# Side-chain replacements in a nanobody against a Micrococcaceae ATP-binding protein

Target, an ATP-binding protein from Micrococcaceae (possibly one domain of it): MKSDARCRIEVVVSDGRELNGLLDKAVDTLLATALERKKNGILVTRHDGSRYTVELSDEVPYGLTHERSI

Starting nanobody: QVQLVESGGGLVQAGGSLRLSCAASGFTFSDYNMAWFRRAPGKEREFVAAIRASGGKTFYTDSVKGRFTISRDHAKNTVSLQMNSLRPEDTAVYYCAAQERRRRGLAAEAYEYWGQGTRVTVSA

Predicted complex (target, then binder):
């Protein structure tokens, strides 16, 4: 098992206006891996107002993208 | 009201080509990710190709890579699927689908709007 940019991407923003564009790019990057592996969906996690992670996750069905906050 | 209208389907011999078109109206085209799905007789809808609203990034299911090309025209509010080197297993009803750019999934459940479909038959 490896943790790399193909499976998990951290997004840190200082300007909220950039957030959705950066999240779109992160999801699009992982969609390529998701289509290759056909096992996991994508989970977007908000850790705080400026820090997000986007990752392939067993918690999300293949082909879907879920968002959560912690 | 949103409308997606597919055209360009028909009967073609294996090895041939077809170009499908989908005219979109009722939403701001640039805010939507677009995709093509297909349903073969007796099967579930399957993802074929997608083109993202931002940057125009494209995704394809493995069985069509190198043969099919998705594109979009923002001036005409259309999305197209150029299908080359067609095979009998490409026979299906092809559907145009749209999702707001922030929905972000590729599964059929992630798409809000659907066309009525256009039939493609590829004979051996």
């Amino acid at each position: 098992m490896k943790s790399d940019a193909r499976c998990r991407i951290e997004v840190v923003v200082s300007d909220g206006r950039e957030l959705n564009g950066l999240l779109d790019k992160a999801v699009d990057t992982l969609l390529a891996t998701a289509l290759e592996r056909k096992k996991n969906g994508i989970l977007v996690t908000r850790h705080d107002g400026s820090r997000y992670t986007v990752e392939l996750s067993d918690e999300v069905p293949y082909g879907l993208t879920h968002e959560r906050s912690i | 009201q949103v409308q997606l209208v597919e055209s360009g389907g028909g009967l073609v011999q294996a090895g041939g080509s077809l170009r499908l078109s989908c005219a979109a109206s009722g939403f701001t085209f640039s805010d939507y990710n677009m995709a093509w799905f297909r349903r073969a007789p007796g099967k579930e809808r399957e993802f074929v190709a997608a083109i993202r609203a931002s940057g125009g990034k494209t995704f394809y299911t493995d069985s069509v890579k190198g043969r099919f090309t998705i594109s979009r025209d923002h001036a005409k509010n259309t999305v197209s699927l150029q299908m080359n080197s067609l095979r009998p297993e490409d026979t299906a009803v092809y559907y145009c689908a749209a999702q707001e750019r922030r929905r972000r999934g590729l599964a059929a459940e992630a798409y809000e709007y659907w066309g009525q479909g256009t039939r493609v038959t590829v004979s051996a």

The site combines a target helix, carrying acidic D24 and D28 and nonpolar V27, L31, A32 and L35, with a loop and strand running from Y62 to E67. Numbering is sequential along each chain and follows no antibody scheme.

All structures are models, and computation rather than experiment decides whether a change strengthens binding, weakens it or leaves it alone. Each candidate makes replacements in the baseline, the best nanobody so far.

1. Binder K57 in CDR2 rests against target D28, and E109 in CDR3 grazes target L64. What do K57Y and E109P do together?

Prediction: The candidate ranks far lower, and its position on the target is uncertain. Losing a positive charge near D28 or stiffening CDR3 with proline could be responsible, but the two effects cannot be separated.

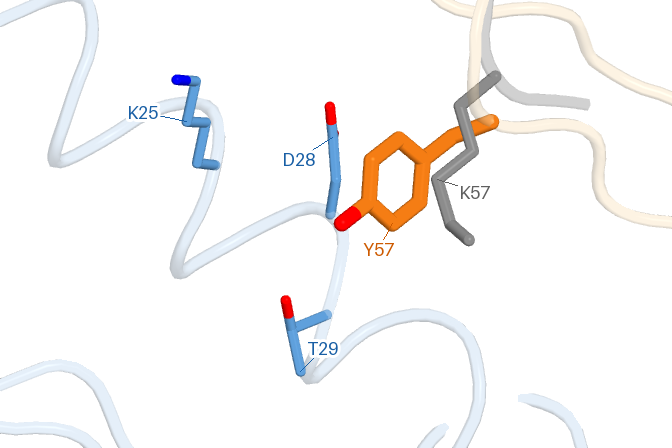
K57Y is shown with target K25, D28 and T29, with the old side chain gray, the new one orange and target residues blue. Here and below, any dashes link polar atoms that lie close in one sampled model; the discussion ignores those that don't recur across predictions.

2. Binder R104 forms salt bridges with target D24 and E67, contacts V27 and T65, and has a backbone hydrogen bond to T65. Binder A107 lies against target G63, their backbones hydrogen-bonded. How do R104Y and A107G fare?

Prediction: Predicted affinity is lower, and no reliable binding geometry emerges. Tyrosine cannot form the salt bridges and glycine may loosen the loop, so either might contribute.

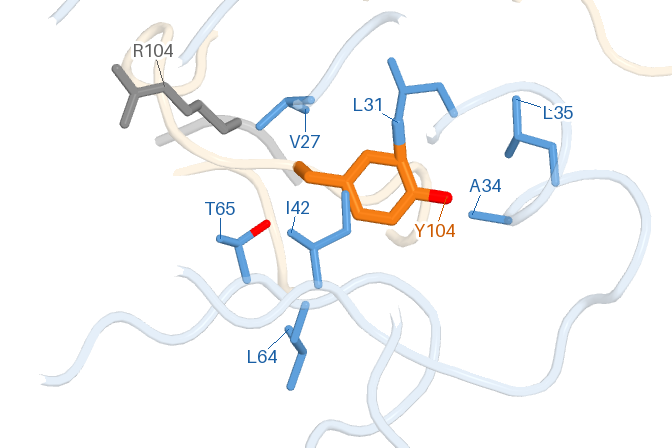
R104Y appears among target residues including V27, L31, L35 and T65.

3. Binder F59 in CDR2 lies across target D28, L31, A32 and L35. What follows from F59H?

Prediction: The replacement is predicted to destabilize the complex greatly, leaving no dependable picture of the contacts. Histidine is smaller and more polar than phenylalanine, probably a poor match for this largely nonpolar face of the helix.

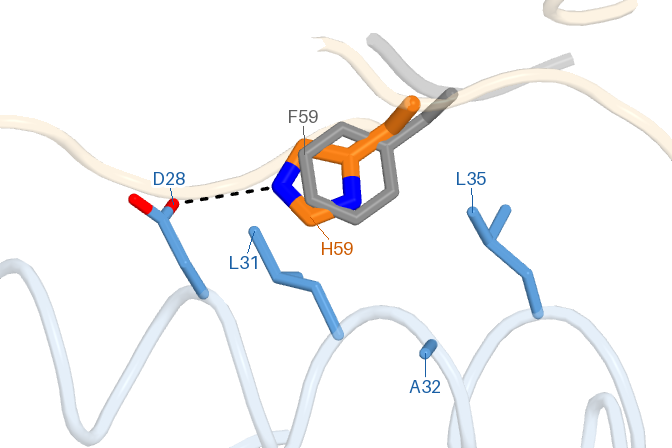
F59H is drawn with target D28, L31, A32 and L35.

4. With binder F59 still covering that stretch of the target helix, what is the effect of F59I?

Prediction: This candidate ranks lower and cannot be placed with confidence. Isoleucine is nonpolar too, which suggests that the broad, flat shape of phenylalanine matters along with its hydrophobicity.

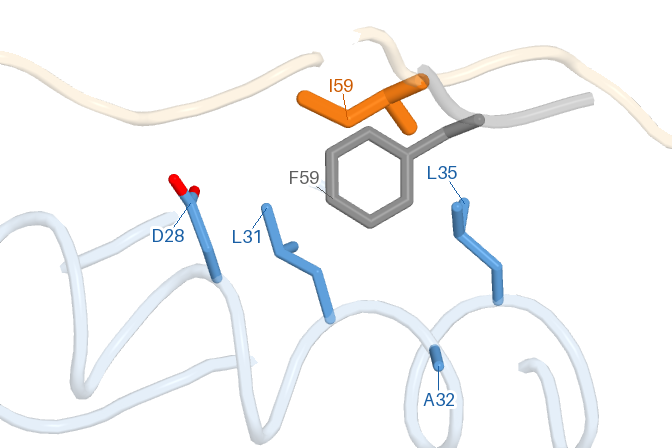
F59I is shown beside target D28, L31, A32 and L35.

5. Binder K57 meets target D28, while R104 pairs with target D24 and E67. How does the complex respond to K57W with R104L?

Prediction: Predicted affinity is much lower, with no trustworthy arrangement of the two proteins. Exchanging two positive side chains for hydrophobic ones near acidic residues may be costly, although neither replacement is tested alone.

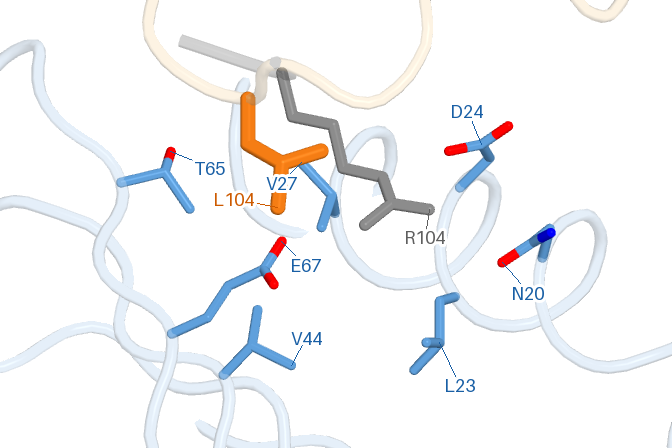
R104L appears with target residues including D24, V27, T65 and E67.

6. Binder R102 in CDR3 leans on target N20. Where does R102Y rank?

Prediction: It ranks lower than the baseline, and the tyrosine's contacts remain unresolved. A flexible, positive side chain plausibly suits this acidic surface better than a neutral ring.

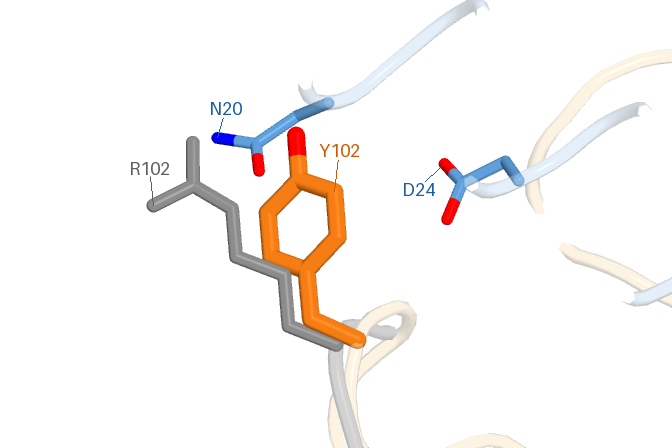
R102Y is drawn near target N20 and D24.

7. Binder G105 makes only glancing contact with target G63 and T65. What happens with G105Q?

Prediction: Strong destabilization of the complex is predicted, and the binding mode is unclear. There may be little room for a side chain here, or CDR3 may need a backbone bend that glycine adopts most easily.

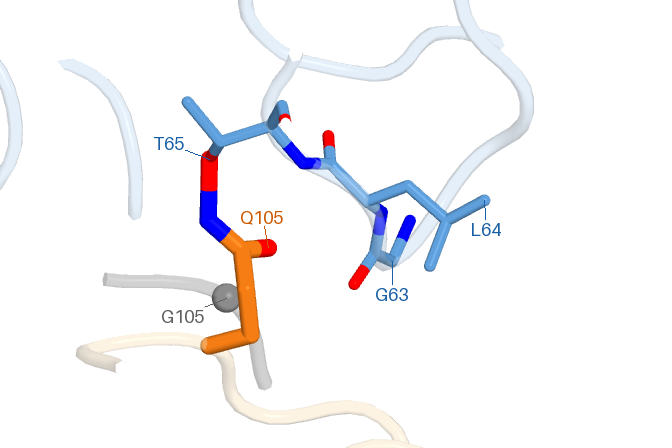
G105Q is shown with target G63, L64 and T65.

8. The baseline is still the starting nanobody, whose R104 bridges to target D24 and E67 and touches V27 and T65. What does R104N do?

Prediction: Predicted affinity is much higher, and this candidate becomes the baseline. N104 gives up both salt bridges but keeps the contacts with V27 and T65, including the backbone hydrogen bond. Elsewhere, binder R52 now reaches target L31, and binder S54 hydrogen-bonds to target D24. A compact, neutral residue may let CDR2 settle more closely against the helix.

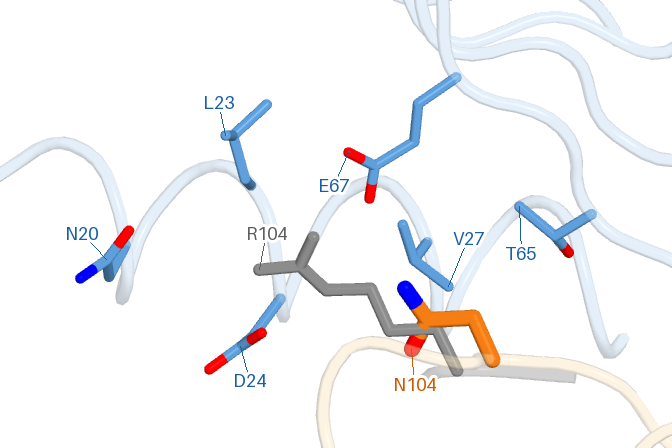
R104N appears among target residues including D24, V27, T65 and E67.

9. In the baseline carrying N104, binder G105 brushes target G63 and T65. How does G105D compare?

Prediction: It ranks far lower and yields no reliable model of the complex. As with glutamine, crowding or backbone strain is a likely cause, and a negative charge may add repulsion from the acidic site.

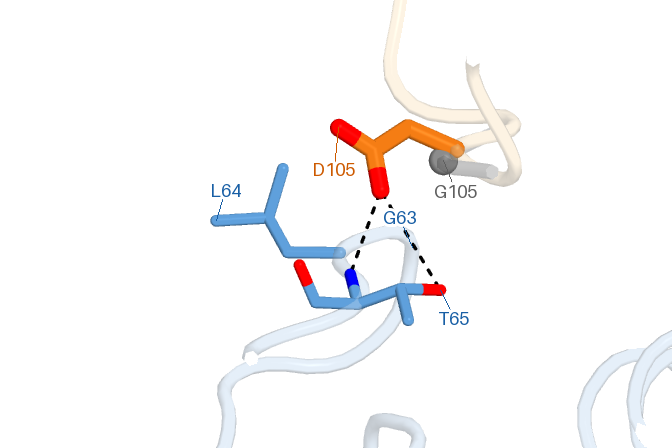
G105D is drawn beside target G63, L64 and T65.

10. Binder N104 sits against target V27 and T65, with a backbone hydrogen bond to the latter. What is expected of N104D?

Prediction: The replacement is predicted to destabilize the complex substantially. D104 keeps the same contacts, so these do not explain the result. Aspartate is nearly the same shape as asparagine, which points to charge: it may be unfavorable to shelter an anion beside target V27, with D24 and E67 nearby.

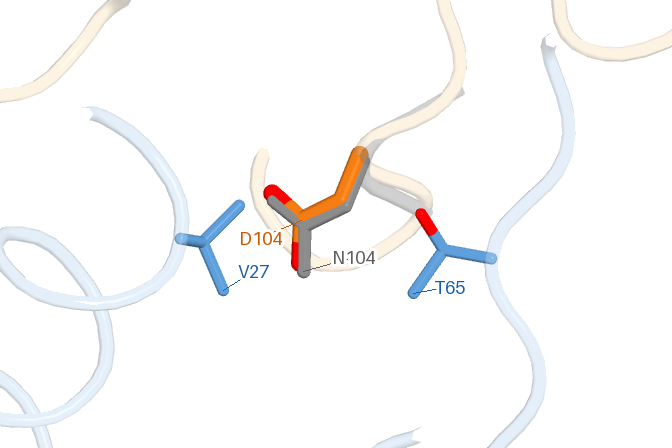
N104D is shown with target V27 and T65.

11. Binder S54 touches and hydrogen-bonds to target D24, while binder R103 only skims target T65. What comes of S54T with R103Q?

Prediction: The pair has lower predicted affinity. T54 retains the interactions with D24 and Q103 still skims T65, so the contacts offer no explanation. The added methyl group or the lost positive charge might matter.

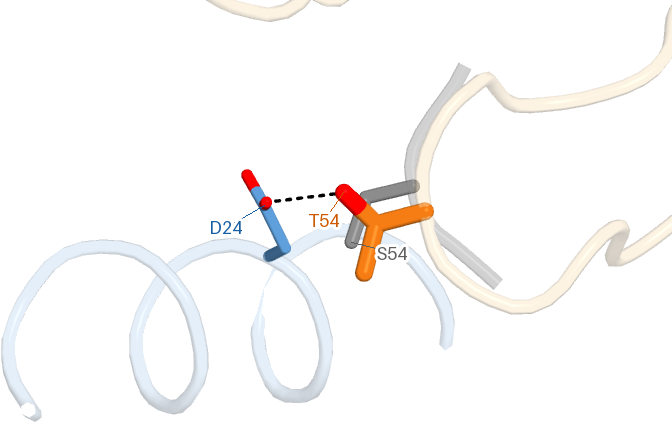
S54T appears next to target D24.

12. Binder R52 forms a salt bridge with target D28 and lies against L31. How does R52N affect the ranking?

Prediction: The candidate ranks much lower. N52 makes a hydrogen bond to D28 in place of the salt bridge and no longer reaches L31, while binder S54 loses its hold on target D24. Arginine's charge and length both seem to help seat CDR2 on the helix.

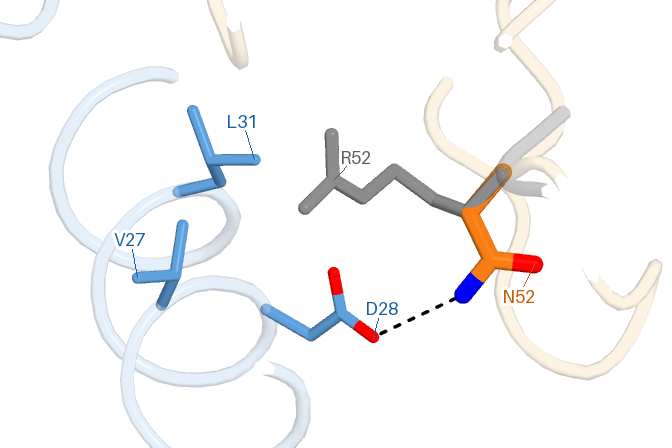
R52N is drawn with target V27, D28 and L31.

13. In the current baseline, binder R102 has a salt bridge to target E67, and N104 contacts target V27 and T65. What results from combining R102Y and N104F?

Prediction: Predicted affinity is far lower. Y102 contacts target N20, L23, D24 and E67, with hydrogen bonds to the last two. F104 keeps the backbone bond to T65 but shifts onto target L31 and I42. Binder R52 and R103 gain salt bridges to D24 and E67 respectively, while binder S54 loses its packing against D24 and binder L106 trades target L31 for Y62. The rearrangement apparently costs more than the new contacts return, though each replacement's share is unknown.

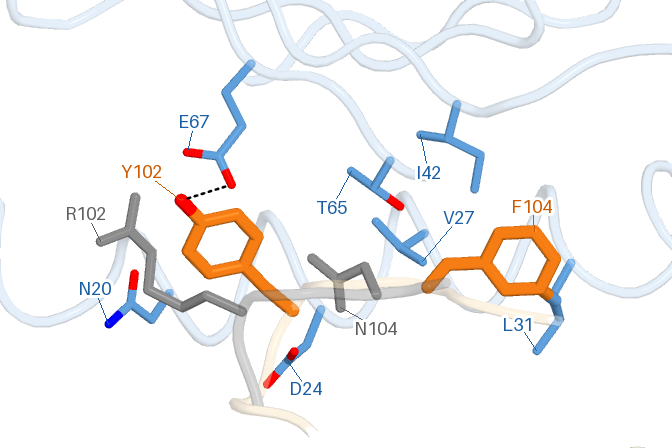
N104F and R102Y are shown with target N20, D24, V27, L31, I42, T65 and E67.

14. Binder N104 rests on target V27 and T65, and binder E109 now lies against target L64. How do N104H and E109L fare together?

Prediction: They are predicted to destabilize the complex severely, and the nanobody's placement is uncertain. Histidine may be too bulky for the space asparagine fills, but E109L could also be responsible.

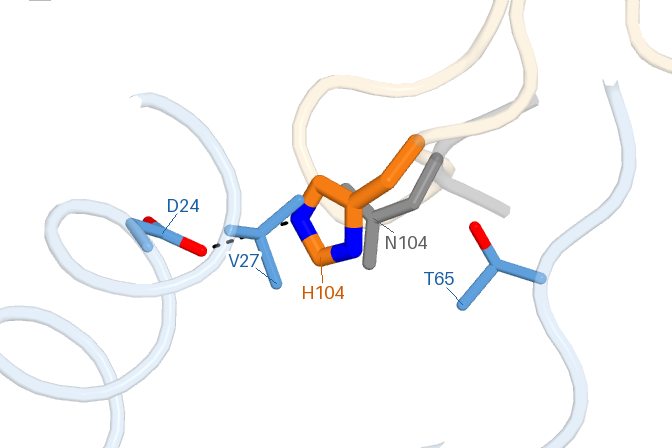
N104H appears with target D24, V27 and T65.

15. Neither Q99 nor A108, both in the binder's CDR3, makes a lasting contact with the target. What do Q99E and A108P do?

Prediction: The pair is predicted to stabilize the complex, and both replacements join the baseline. Neither new residue contacts the target steadily, but binder L106 adds target Y62 while keeping L31, and binder S54 loses its packing against target D24. The benefit is probably indirect, perhaps through the shape or rigidity of CDR3, and cannot be assigned to either replacement alone.

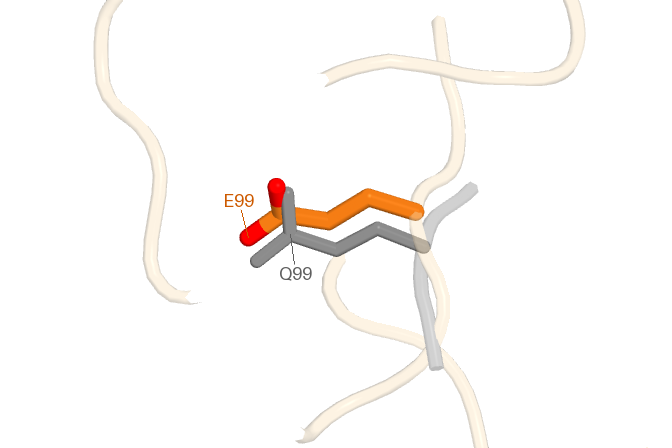
Q99E is shown with no target residue close enough to be drawn.

16. Binder L106 nestles among target L31, L35 and Y62, and its backbone hydrogen-bonds to that of G63. What is the effect of L106N?

Prediction: This candidate ranks far lower, with no well-defined binding geometry. A polar amide is probably a poor substitute for leucine in this hydrophobic patch, where it would shed water with few partners to bond to.

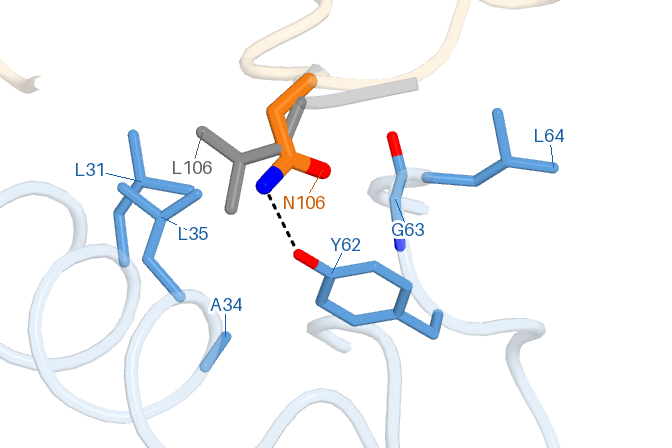
L106N is drawn among target residues including L31, L35, Y62 and G63.

17. Binder G105 lightly touches target G63, and L106 contacts target L31, L35 and Y62 while bonding to the G63 backbone. How does G105Y with L106M compare?

Prediction: Predicted affinity is much lower, and the new contacts cannot be established. The earlier replacements of G105 make tyrosine a plausible cause, although methionine may also fit less well than leucine.

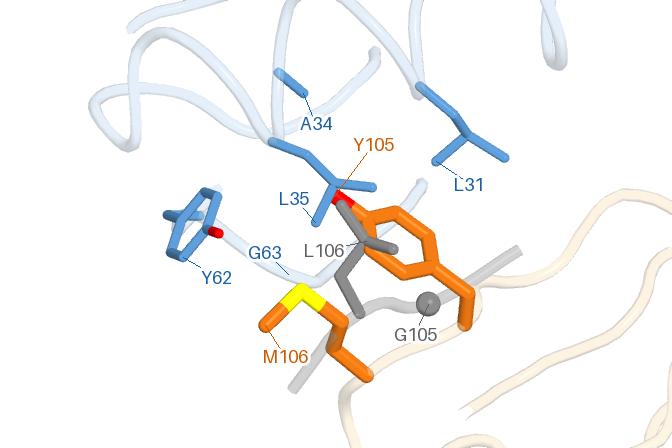
L106M and G105Y appear with target L31, A34, L35, Y62 and G63.

The best design carries R104N, Q99E and A108P. It ranks far higher than the starting nanobody, and its interface is modelled with confidence.

Final nanobody: QVQLVESGGGLVQAGGSLRLSCAASGFTFSDYNMAWFRRAPGKEREFVAAIRASGGKTFYTDSVKGRFTISRDHAKNTVSLQMNSLRPEDTAVYYCAAEERRRNGLAPEAYEYWGQGTRVTVSA

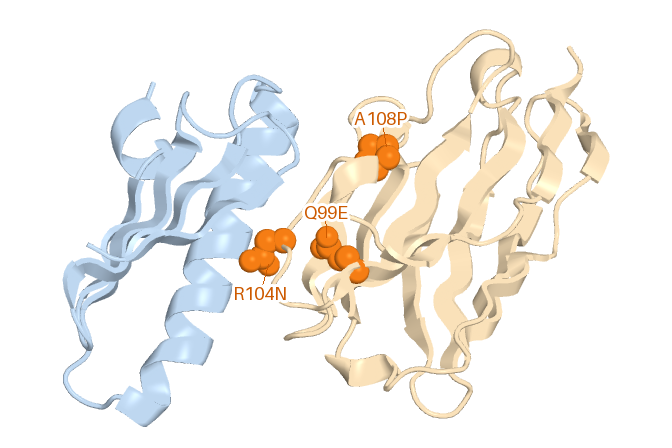
The whole final complex is shown with the target pale blue, the binder pale orange and the side chains that differ from the start as orange spheres.

The predictions favor a binder that covers the target's nonpolar patch with well-fitting hydrophobic side chains: phenylalanine at binder position 59 over target L31 and A32, and leucine at 106 against target L31, L35 and Y62. Binder F47, never varied, also meets L35. Around this patch they favor arginines facing acids, with binder R52 paired to target D28 and R102 to E67. The untested binder R101 pairs with target D24.

Along the target's loop and strand, the models favor a close approach by CDR3, with backbone hydrogen bonds from binder 104 to target T65 and from 106 and 107 to target G63. Compact, neutral asparagine is the best residue tried at 104, and glycine is preferred at 105. Binder E99 and P108 are favored as a pair, despite making no steady target contact.

The predictions argue against a negative charge at binder 104, a side chain at 105, polar residues at 59 or 106, and a short, neutral residue at 52. Every candidate that introduces an aromatic ring also ranks lower, though most carry a second replacement, and added contacts alone are no assurance of higher predicted affinity.